Student: The site centres on a phenylalanine, whose ring juts from a helix of the target, a putative bacterial Zn-dependent protease. We start with a helical minibinder of 76 residues.

Target: MQVRTTVLIPLLALAACTPRQPPPAPAPVPMPAPVVTPEAEAFARSLRAEAAFEQGIALGRQSRWNEAADAYRASLTLMPTEPRFHLALAEALLQGGREWESADALAAGIRAEEALPSPNHRVLAVDYERLIRLLTRLNRLDEARAAQDRQNQHRRARDQAPPE

Starting binder: SIEELKARLREIAEAIKRGEGEDEALVSLAAVVLEFQKAGRLDEAIQILEQHSDELRRLLRPLIRVVSRYVASQSA

The predicted pose of the binder on its target:
Amino acid sequence: MQVRTTVLIPLLALAACTPRQPPPAPAPVPMPAPVVTPEAEAFARSLRAEAAFEQGIALGRQSRWNEAADAYRASLTLMPTEPRFHLALAEALLQGGREWESADALAAGIRAEEALPSPNHRVLAVDYERLIRLLTRLNRLDEARAAQDRQNQHRRARDQAPPE
Amino acid sequence: SIEELKARLREIAEAIKRGEGEDEALVSLAAVVLEFQKAGRLDEAIQILEQHSDELRRLLRPLIRVVSRYVASQSA
Repeated sequence: MQVRTTVLIPLLALAACTPRQPPPAPAPVPMPAPVVTPEAEAFARSLRAEAAFEQGIALGRQSRWNEAADAYRASLTLMPTEPRFHLALAEALLQGGREWESADALAAGIRAEEALPSPNHRVLAVDYERLIRLLTRLNRLDEARAAQDRQNQHRRARDQAPPE
Repeated sequence: SIEELKARLREIAEAIKRGEGEDEALVSLAAVVLEFQKAGRLDEAIQILEQHSDELRRLLRPLIRVVSRYVASQSA
């Protein structure tokens, strides 16, 4: 008389040994990164910053100025020296009625441009004009005077630049 | 080969779509897109990414800007 050799694994023992909740999904298998170089990492950081910047633009087109400002600040966390991101933040803050913060962001964008190896004196003269008007309206007059002196320096440098 | 680059690009695109290893996937994306640029075939990479997902379509303008900046920096 041959008894069927069915290995009865006790269902209770298996249930007790098996976690009831699904485990977290396994960590995604990272793409092999044979190109983990400082260059590739800088590229990826720039890509994330530019994507957040595009989101800020899209939010601004919907007049969602505070959300646009938040997106531009996310870009600045990734690339704090990019003049375009500071200037976009300043515009979103201005449109959202946050003029004091807008002046600070605009000044930061101007300083970021001035720190570049080859600053654009024409653009800087225009941006200083905006800053001066905003600071004057806010009664930040010492800062407006200092901005005027800097603007004059850039106007002189613009006038001395070789033609393109 | 260009066919190997296309296969790699699609694999990276799937990883990004799944949200897997976002920073590592973006690093791999950067490397493969630069190889397409060196081969003079950047538009083929853009076409593949454009068709893959909405997330990657949103990355196209940022991607073009970053690649252009990199190329400009090589002539400094």

How does the binder meet that ring?

Tutor: Every structure and outcome here is computed, and nothing is measured. The binder's helices 2 and 4 surround the ring, target F43, with A30, L34, L63, V66 and V67. Its arginines on helix 4 pair with target E50 and E54, while helix 1 reaches a loop at target M31. Substitutions are always in the binder, and each trial is compared with the reference, the best design so far.

Student: Take L59W/P62H/L63M. L59 grazes target L47 and A51, P62 sits against target E50, A51 and E54, and L63 against target F43 and L47. What happens?

Tutor: Predicted binding is reduced, and no reliable pose emerges. Larger rings may crowd the target helix, though the three substitutions cannot be judged separately.

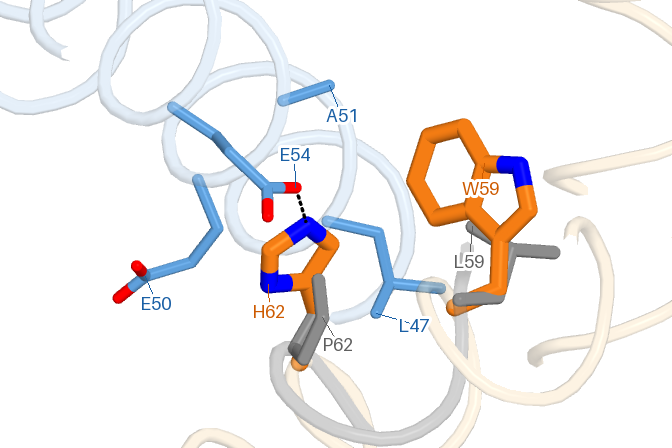
P62H and L59W near target L47, E50, A51 and E54, with old side chains gray, new ones orange and target residues blue. The close-ups each come from a single predicted structure, whose polar contacts are dashed; the text counts only contacts that most of the models share.

Student: And A7S/V27A? A7 has no steady partner, and V27 rests on target A44.

Tutor: That is a predicted gain, so this becomes the reference. S7 stays out of contact and A27 only brushes target A44. Binder R65 gains a salt bridge to target E54 and V66 reaches target L47, although L63 leaves target F43. A smaller residue at 27 may let the helices settle differently.

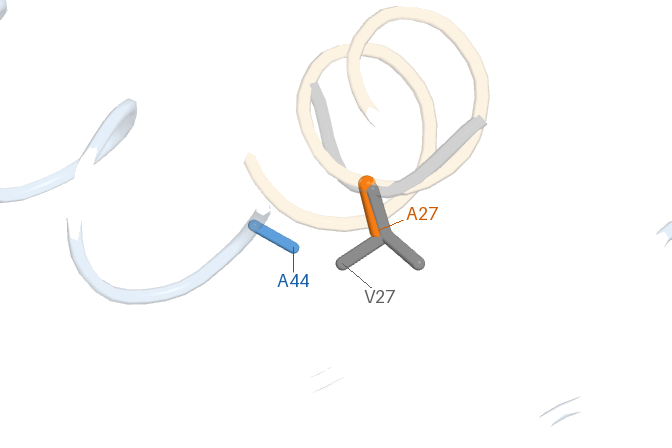
V27A beside target A44.

Student: What about A27L/L29V/Q74H? A27 brushes target A44, L29 leans on target L47, and Q74 skims target E39.

Tutor: This is predicted to bind far more weakly, with no dependable placement. Leucine may be too bulky at 27, and branched valine suits a helix less well than the leucine it replaces.

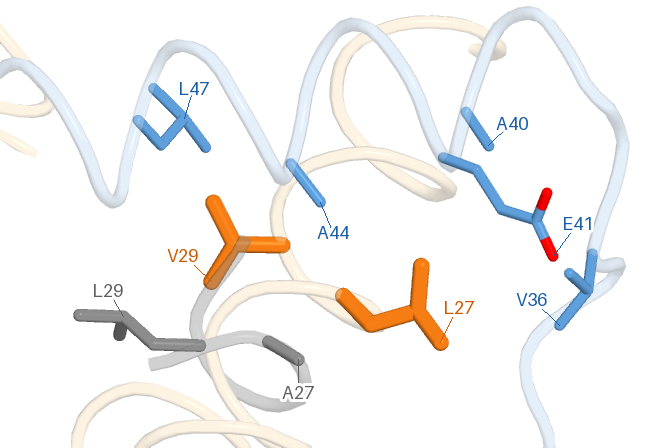
A27L and L29V near target V36, A40, A44 and L47.

Student: Consider A27G/V67S/R69N. Besides A27's light touch on target A44, V67 contacts target F43, and R69 forms a salt bridge with target E50, near the positive target R84.

Tutor: The predicted loss is large, and the pose is uncertain. Serine offers the ring little hydrophobic surface, asparagine cannot make the salt bridge, and glycine can loosen a helix. Any of these could contribute.

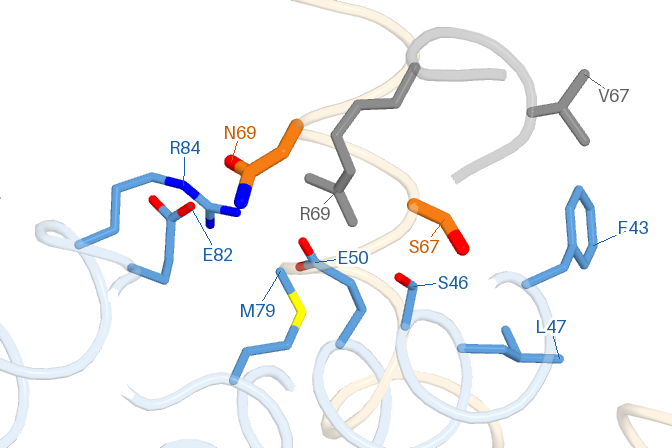
R69N and V67S near target F43, E50 and R84.

Student: How does R8Q/D23N/A30S fare? R8 barely reaches target P32, D23 forms a salt bridge with target R48, and A30 lies against target F43 and A44.

Tutor: Predicted binding is improved, and all three are carried forward. Q8 hydrogen-bonds to the backbone of target P32, N23 lies along target R48, and S30 keeps alanine's partners. Binder V32, L34 and L63 pick up target P34, A40 and F43 respectively, while L29 slips off target L47. The backbone bond and added packing may outweigh the lost salt bridge.

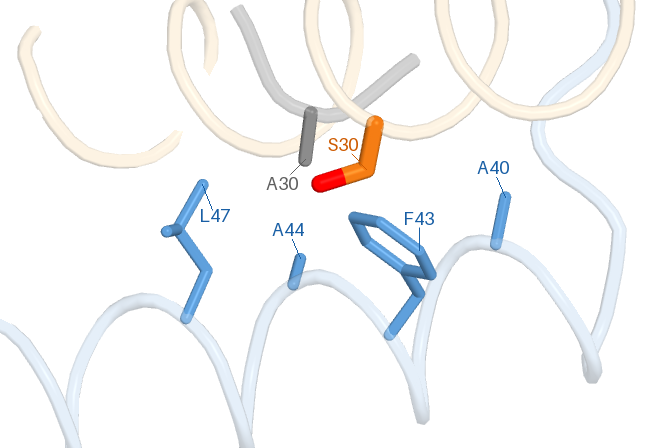
A30S beside target F43 and A44.

Student: Suppose we make N23Y/V66R/R69K. N23 touches target R48, V66 nestles among target F43, S46, L47 and E50, and R69 pairs with target E50.

Tutor: The combination is predicted to be strongly deleterious, and it has no trustworthy pose. I suspect the long, charged arginine fits poorly in valine's largely hydrophobic niche, but it is not tested alone.

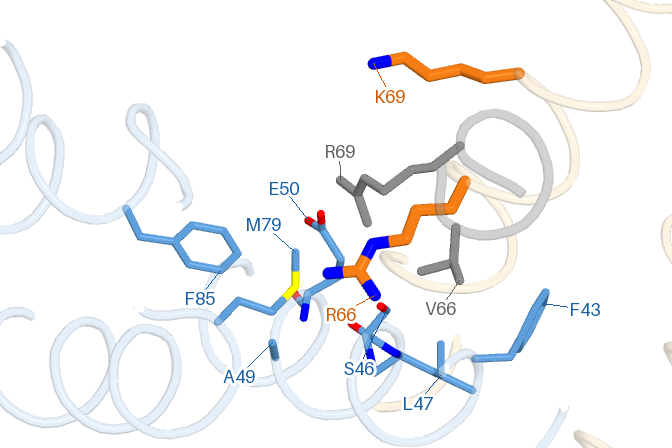
V66R and R69K near target F43, S46, L47 and E50.

Student: And A27M/A31E/V66L? A27 grazes target V36 and A44, A31 grazes target P34, V35 and A40, and V66 occupies that same niche.

Tutor: Predicted binding is sharply reduced, without a convincing complex. Every side chain grows, so crowding is plausible. Lightly touching the target need not mean that a residue has room to spare.

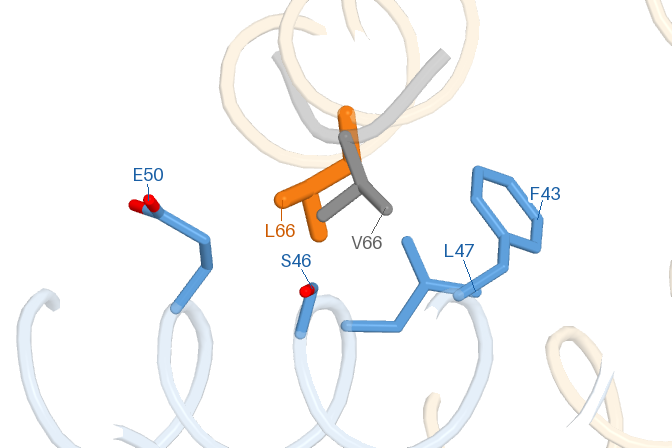
V66L among target F43, S46, L47 and E50.

Student: What of S28D/R61K? S28 just reaches target P34, and binder R61 makes a salt bridge with target E54.

Tutor: This design is predicted to bind more tightly and becomes the reference. D28 packs against target P34, K61 keeps the salt bridge while also lying against target E54, and A27 now rests on target V36. Closer fit at both ends of the site may explain it, though neither substitution can take sole credit.

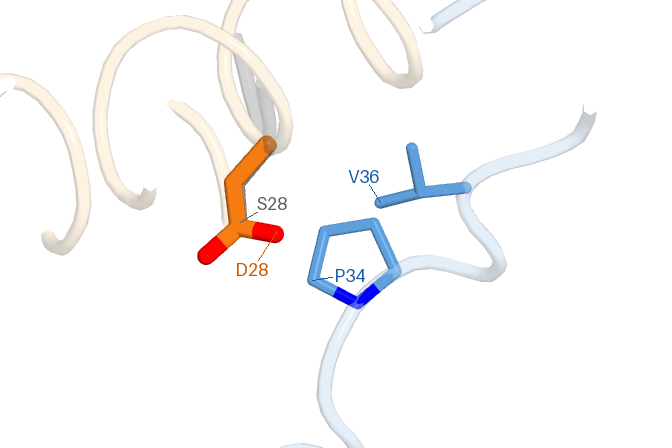
S28D beside target P34 and V36.

Student: Take E50R/P62V. The binder's own E50, on helix 3, has no steady target contact, while P62 sits against target E50, A51 and E54.

Tutor: A large predicted loss follows. Binder R50 makes no steady contact either. V62 keeps proline's partners and adds target L47, as does binder L59, but K61 and R65 lose their packing on target E54 and E50 respectively. Valine may shift how helix 4 sits.

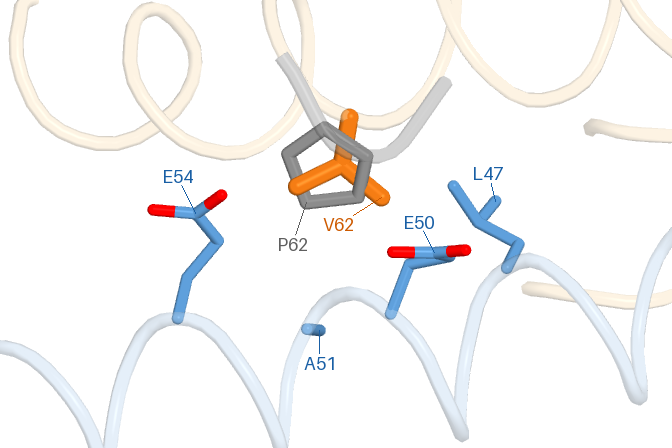
P62V near target L47, E50, A51 and E54.

Student: And Q51D/P62V/V71F? P62 has those same partners, and neither Q51 nor V71 steadily touches the target.

Tutor: Predicted binding is again greatly reduced. D51 and F71 remain out of contact. V62 again adds target L47, but K61 loses its salt bridge to target E54 and A27 leaves target V36. Both P62V designs carry other substitutions, yet together they suggest that proline's shape matters more than extra hydrophobic contact.

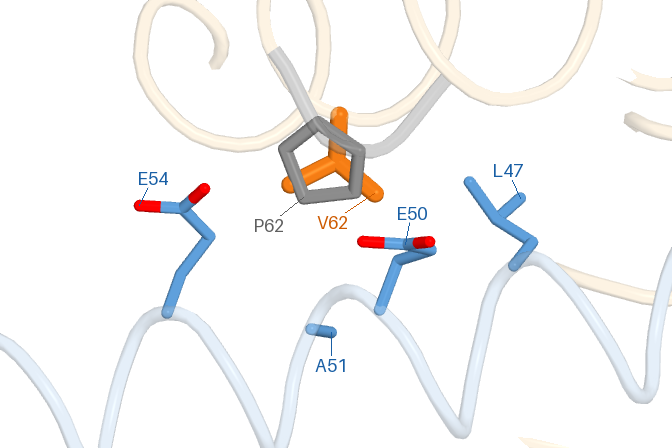
P62V with target L47, E50, A51 and E54.

Student: How about V67I/Y70K? V67 touches target F43, and Y70 lies against target F43 and E39, hydrogen-bonding to the glutamate.

Tutor: The pair is predicted to be highly deleterious. Both new residues still touch target F43, and K70 forms a salt bridge with target E39. However, binder K38 loses its own bridge to that glutamate, and V66 and N23 leave target L47 and R48. The new charge pair seems only to replace an existing one, at the cost of an aromatic ring.

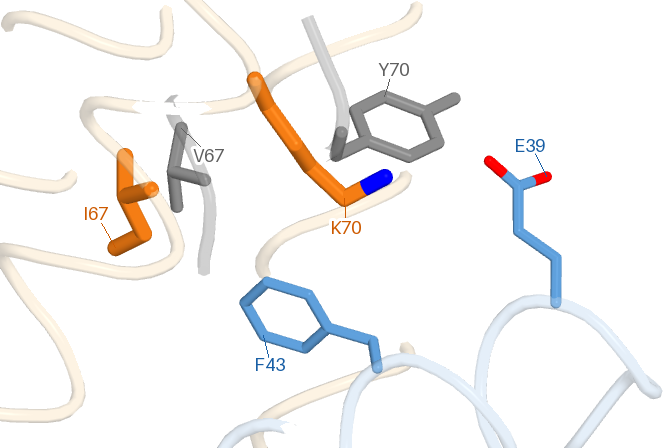
Y70K and V67I beside target E39 and F43.

Student: Then R69V/Y70F? R69 pairs with target E50, and Y70 has its hydrogen bond to target E39 and its contact with target F43.

Tutor: This one is predicted to bind much more weakly. F70 keeps the packing but has no hydroxyl for the hydrogen bond, V69 loses steady contact, and R65 loses its bridge to target E54. The missing polar links probably matter, in unknown shares.

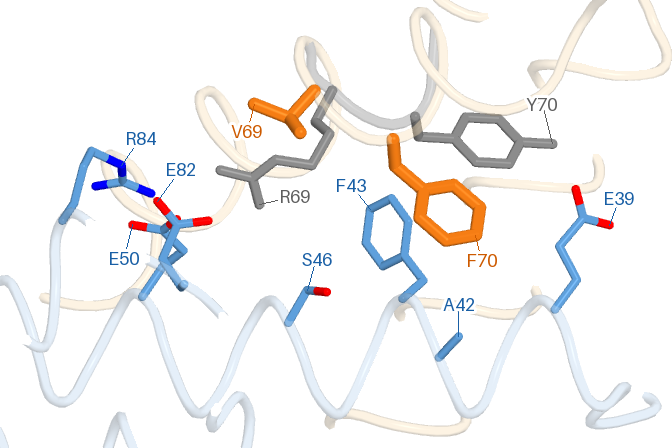
Y70F and R69V near target E39, F43 and E50.

Student: What comes of K38R/I64R/R65S? K38 pairs with target E39, and I64 has no steady partner. R65 bridges to target E50 and E54, close to target R84.

Tutor: Predicted binding is essentially unchanged, so the reference stays. R38 keeps the salt bridge, R64 makes no steady contact, and S65 touches target E50 without arginine's bridges. Relief from repulsion by target R84 may offset their loss.

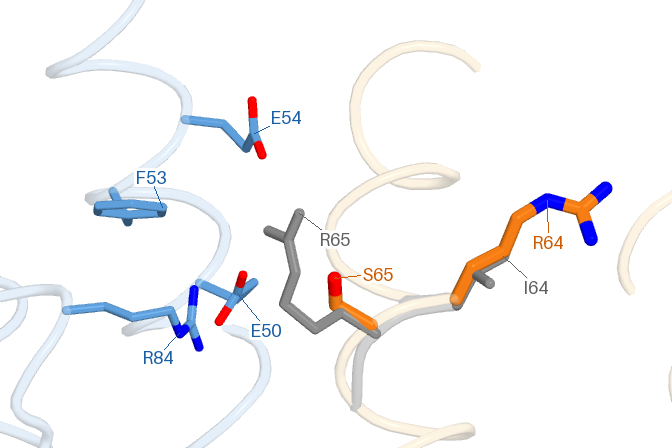
R65S and I64R near target E50, E54 and R84.

Student: Consider L29P/L34Y/K38N. L29 skims target L47, L34 fits against target E39, A40 and F43, and K38 pairs with target E39.

Tutor: The predicted loss is severe, with no credible pose. Proline in the middle of helix 2 probably distorts it, tyrosine may overfill leucine's space, and asparagine gives up the charge.

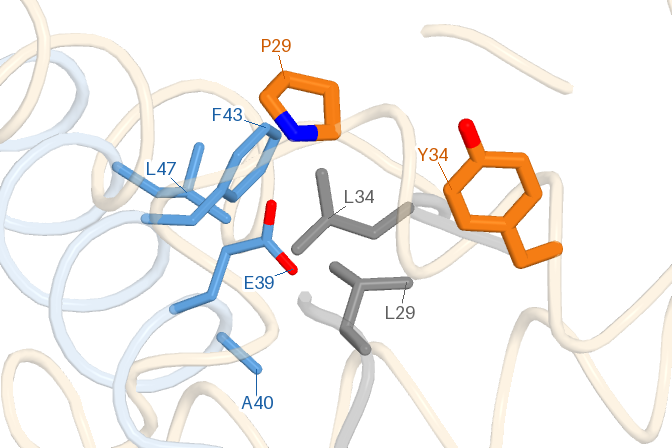
L34Y and L29P near target E39, A40, F43 and L47.

Student: And E4R/Q8D, on helix 1? E4 brushes target M31, while Q8 rests on it and hydrogen-bonds to the backbone of target P32.

Tutor: Predicted binding is markedly reduced. R4 has no steady contact, and D8 only grazes target M31. Binder A27 and A31 also leave target V36, and N23 leaves target R48. Aspartate cannot donate glutamine's hydrogen bond, which may help hold the target loop in place.

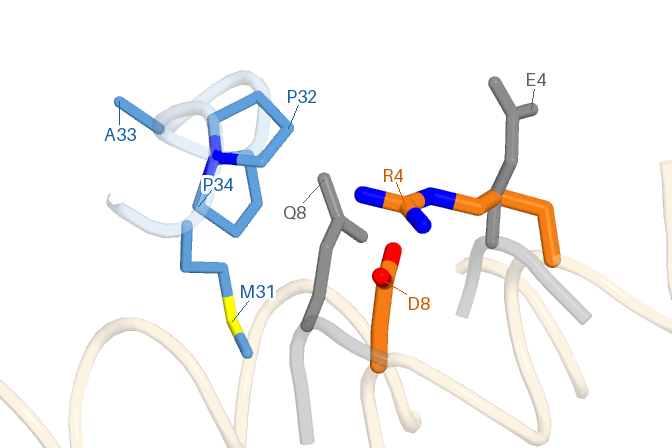
Q8D and E4R near target M31, P32 and P34.

Student: What about D28Y/L29E/A31M? D28 lies on target P34, L29 skims target L47, and A31 contacts target V36.

Tutor: These are predicted to be very deleterious together, and the binder cannot be placed with confidence. Larger residues may crowd the loop, while glutamate brings a charge beside a target leucine.

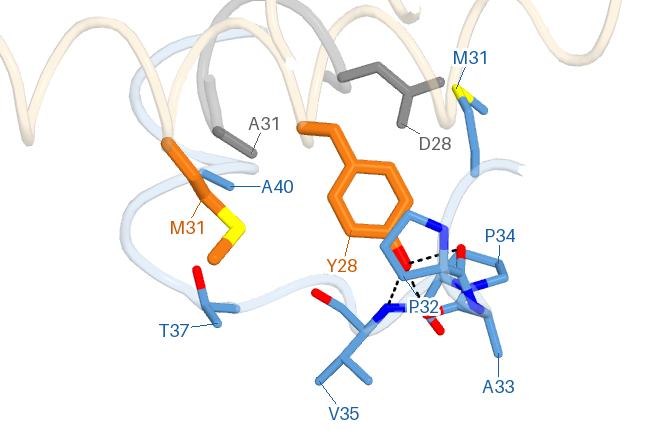
A31M and D28Y near target P34, V35 and A40.

Student: Take E4D/D28E/L34K. E4 brushes target M31, D28 touches target P34, and L34 sits against target E39, A40 and F43.

Tutor: It is another large predicted loss, with the pose unresolved. The acidic swaps are chemically mild, so I suspect lysine, which puts a charge where leucine covers the target's ring.

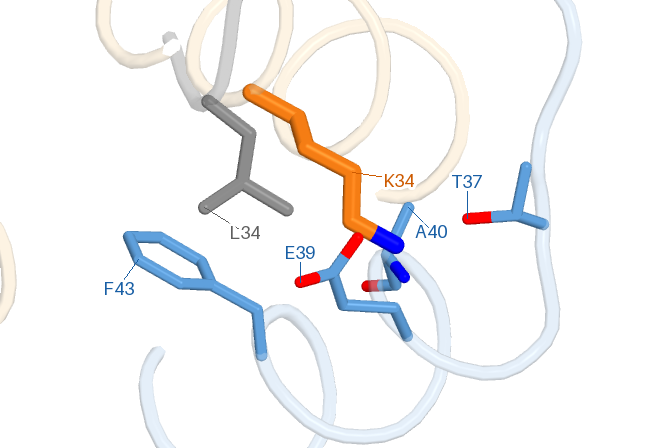
L34K near target E39, A40 and F43.

Student: And E11I/L34F? E11 lies against target M31, and L34 has those same neighbours.

Tutor: The design is predicted to bind far more weakly, and no reliable pose appears. Tyrosine, lysine and phenylalanine at 34 all accompany such a result, suggesting that leucine's size and shape matter, although each comes with other substitutions.

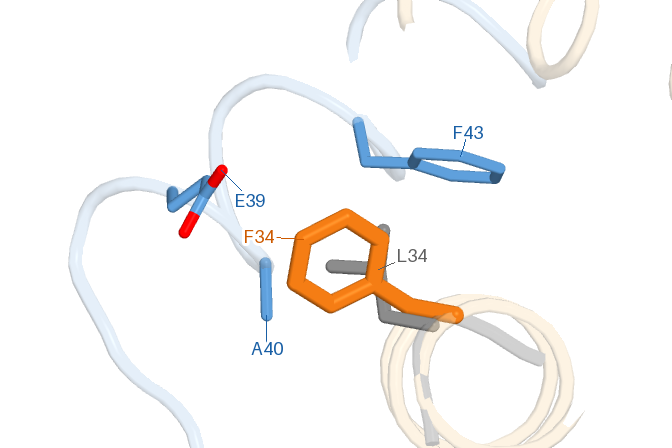
L34F beside target E39, A40 and F43.

Student: Which design is best overall?

Tutor: The one carrying A7S/R8Q/D23N/V27A/S28D/A30S/R61K. Its predicted binding is greatly improved over the start, and its modelled interface is confident. In that model, N23 also hydrogen-bonds to target R48, and S30 to the backbone of target A44.

Final binder: SIEELKSQLREIAEAIKRGEGENEALADLSAVVLEFQKAGRLDEAIQILEQHSDELRRLLKPLIRVVSRYVASQSA

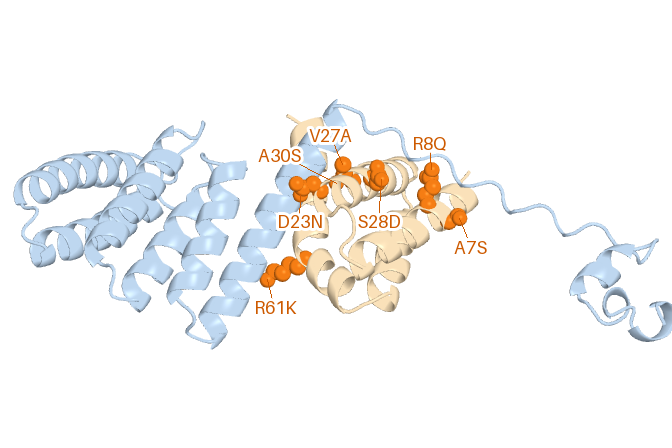
The whole final complex, with the target pale blue, the binder pale orange and side chains that differ from the start as orange spheres.

Student: So what does this target want from a binder?

Tutor: The predictions favor a snug aliphatic collar around target F43, made of binder L34, L63, V66 and V67. Y70 adds a ring and a hydrogen bond to target E39. Helix 2 does best with small residues facing the target, A27, S30 and A31, and with D28 against the loop, where Q8 donates a backbone hydrogen bond.

They also favor proline at binder position 62 and positive side chains at 38, 61 and 69, facing target E39, E54 and E50 respectively. Binder R65 appears more negotiable. Avoid extra bulk at 27, 31, 34 and 66, charges in the collar, and proline within helix 2. Since the substitutions all come in groups, each single-position preference remains an inference.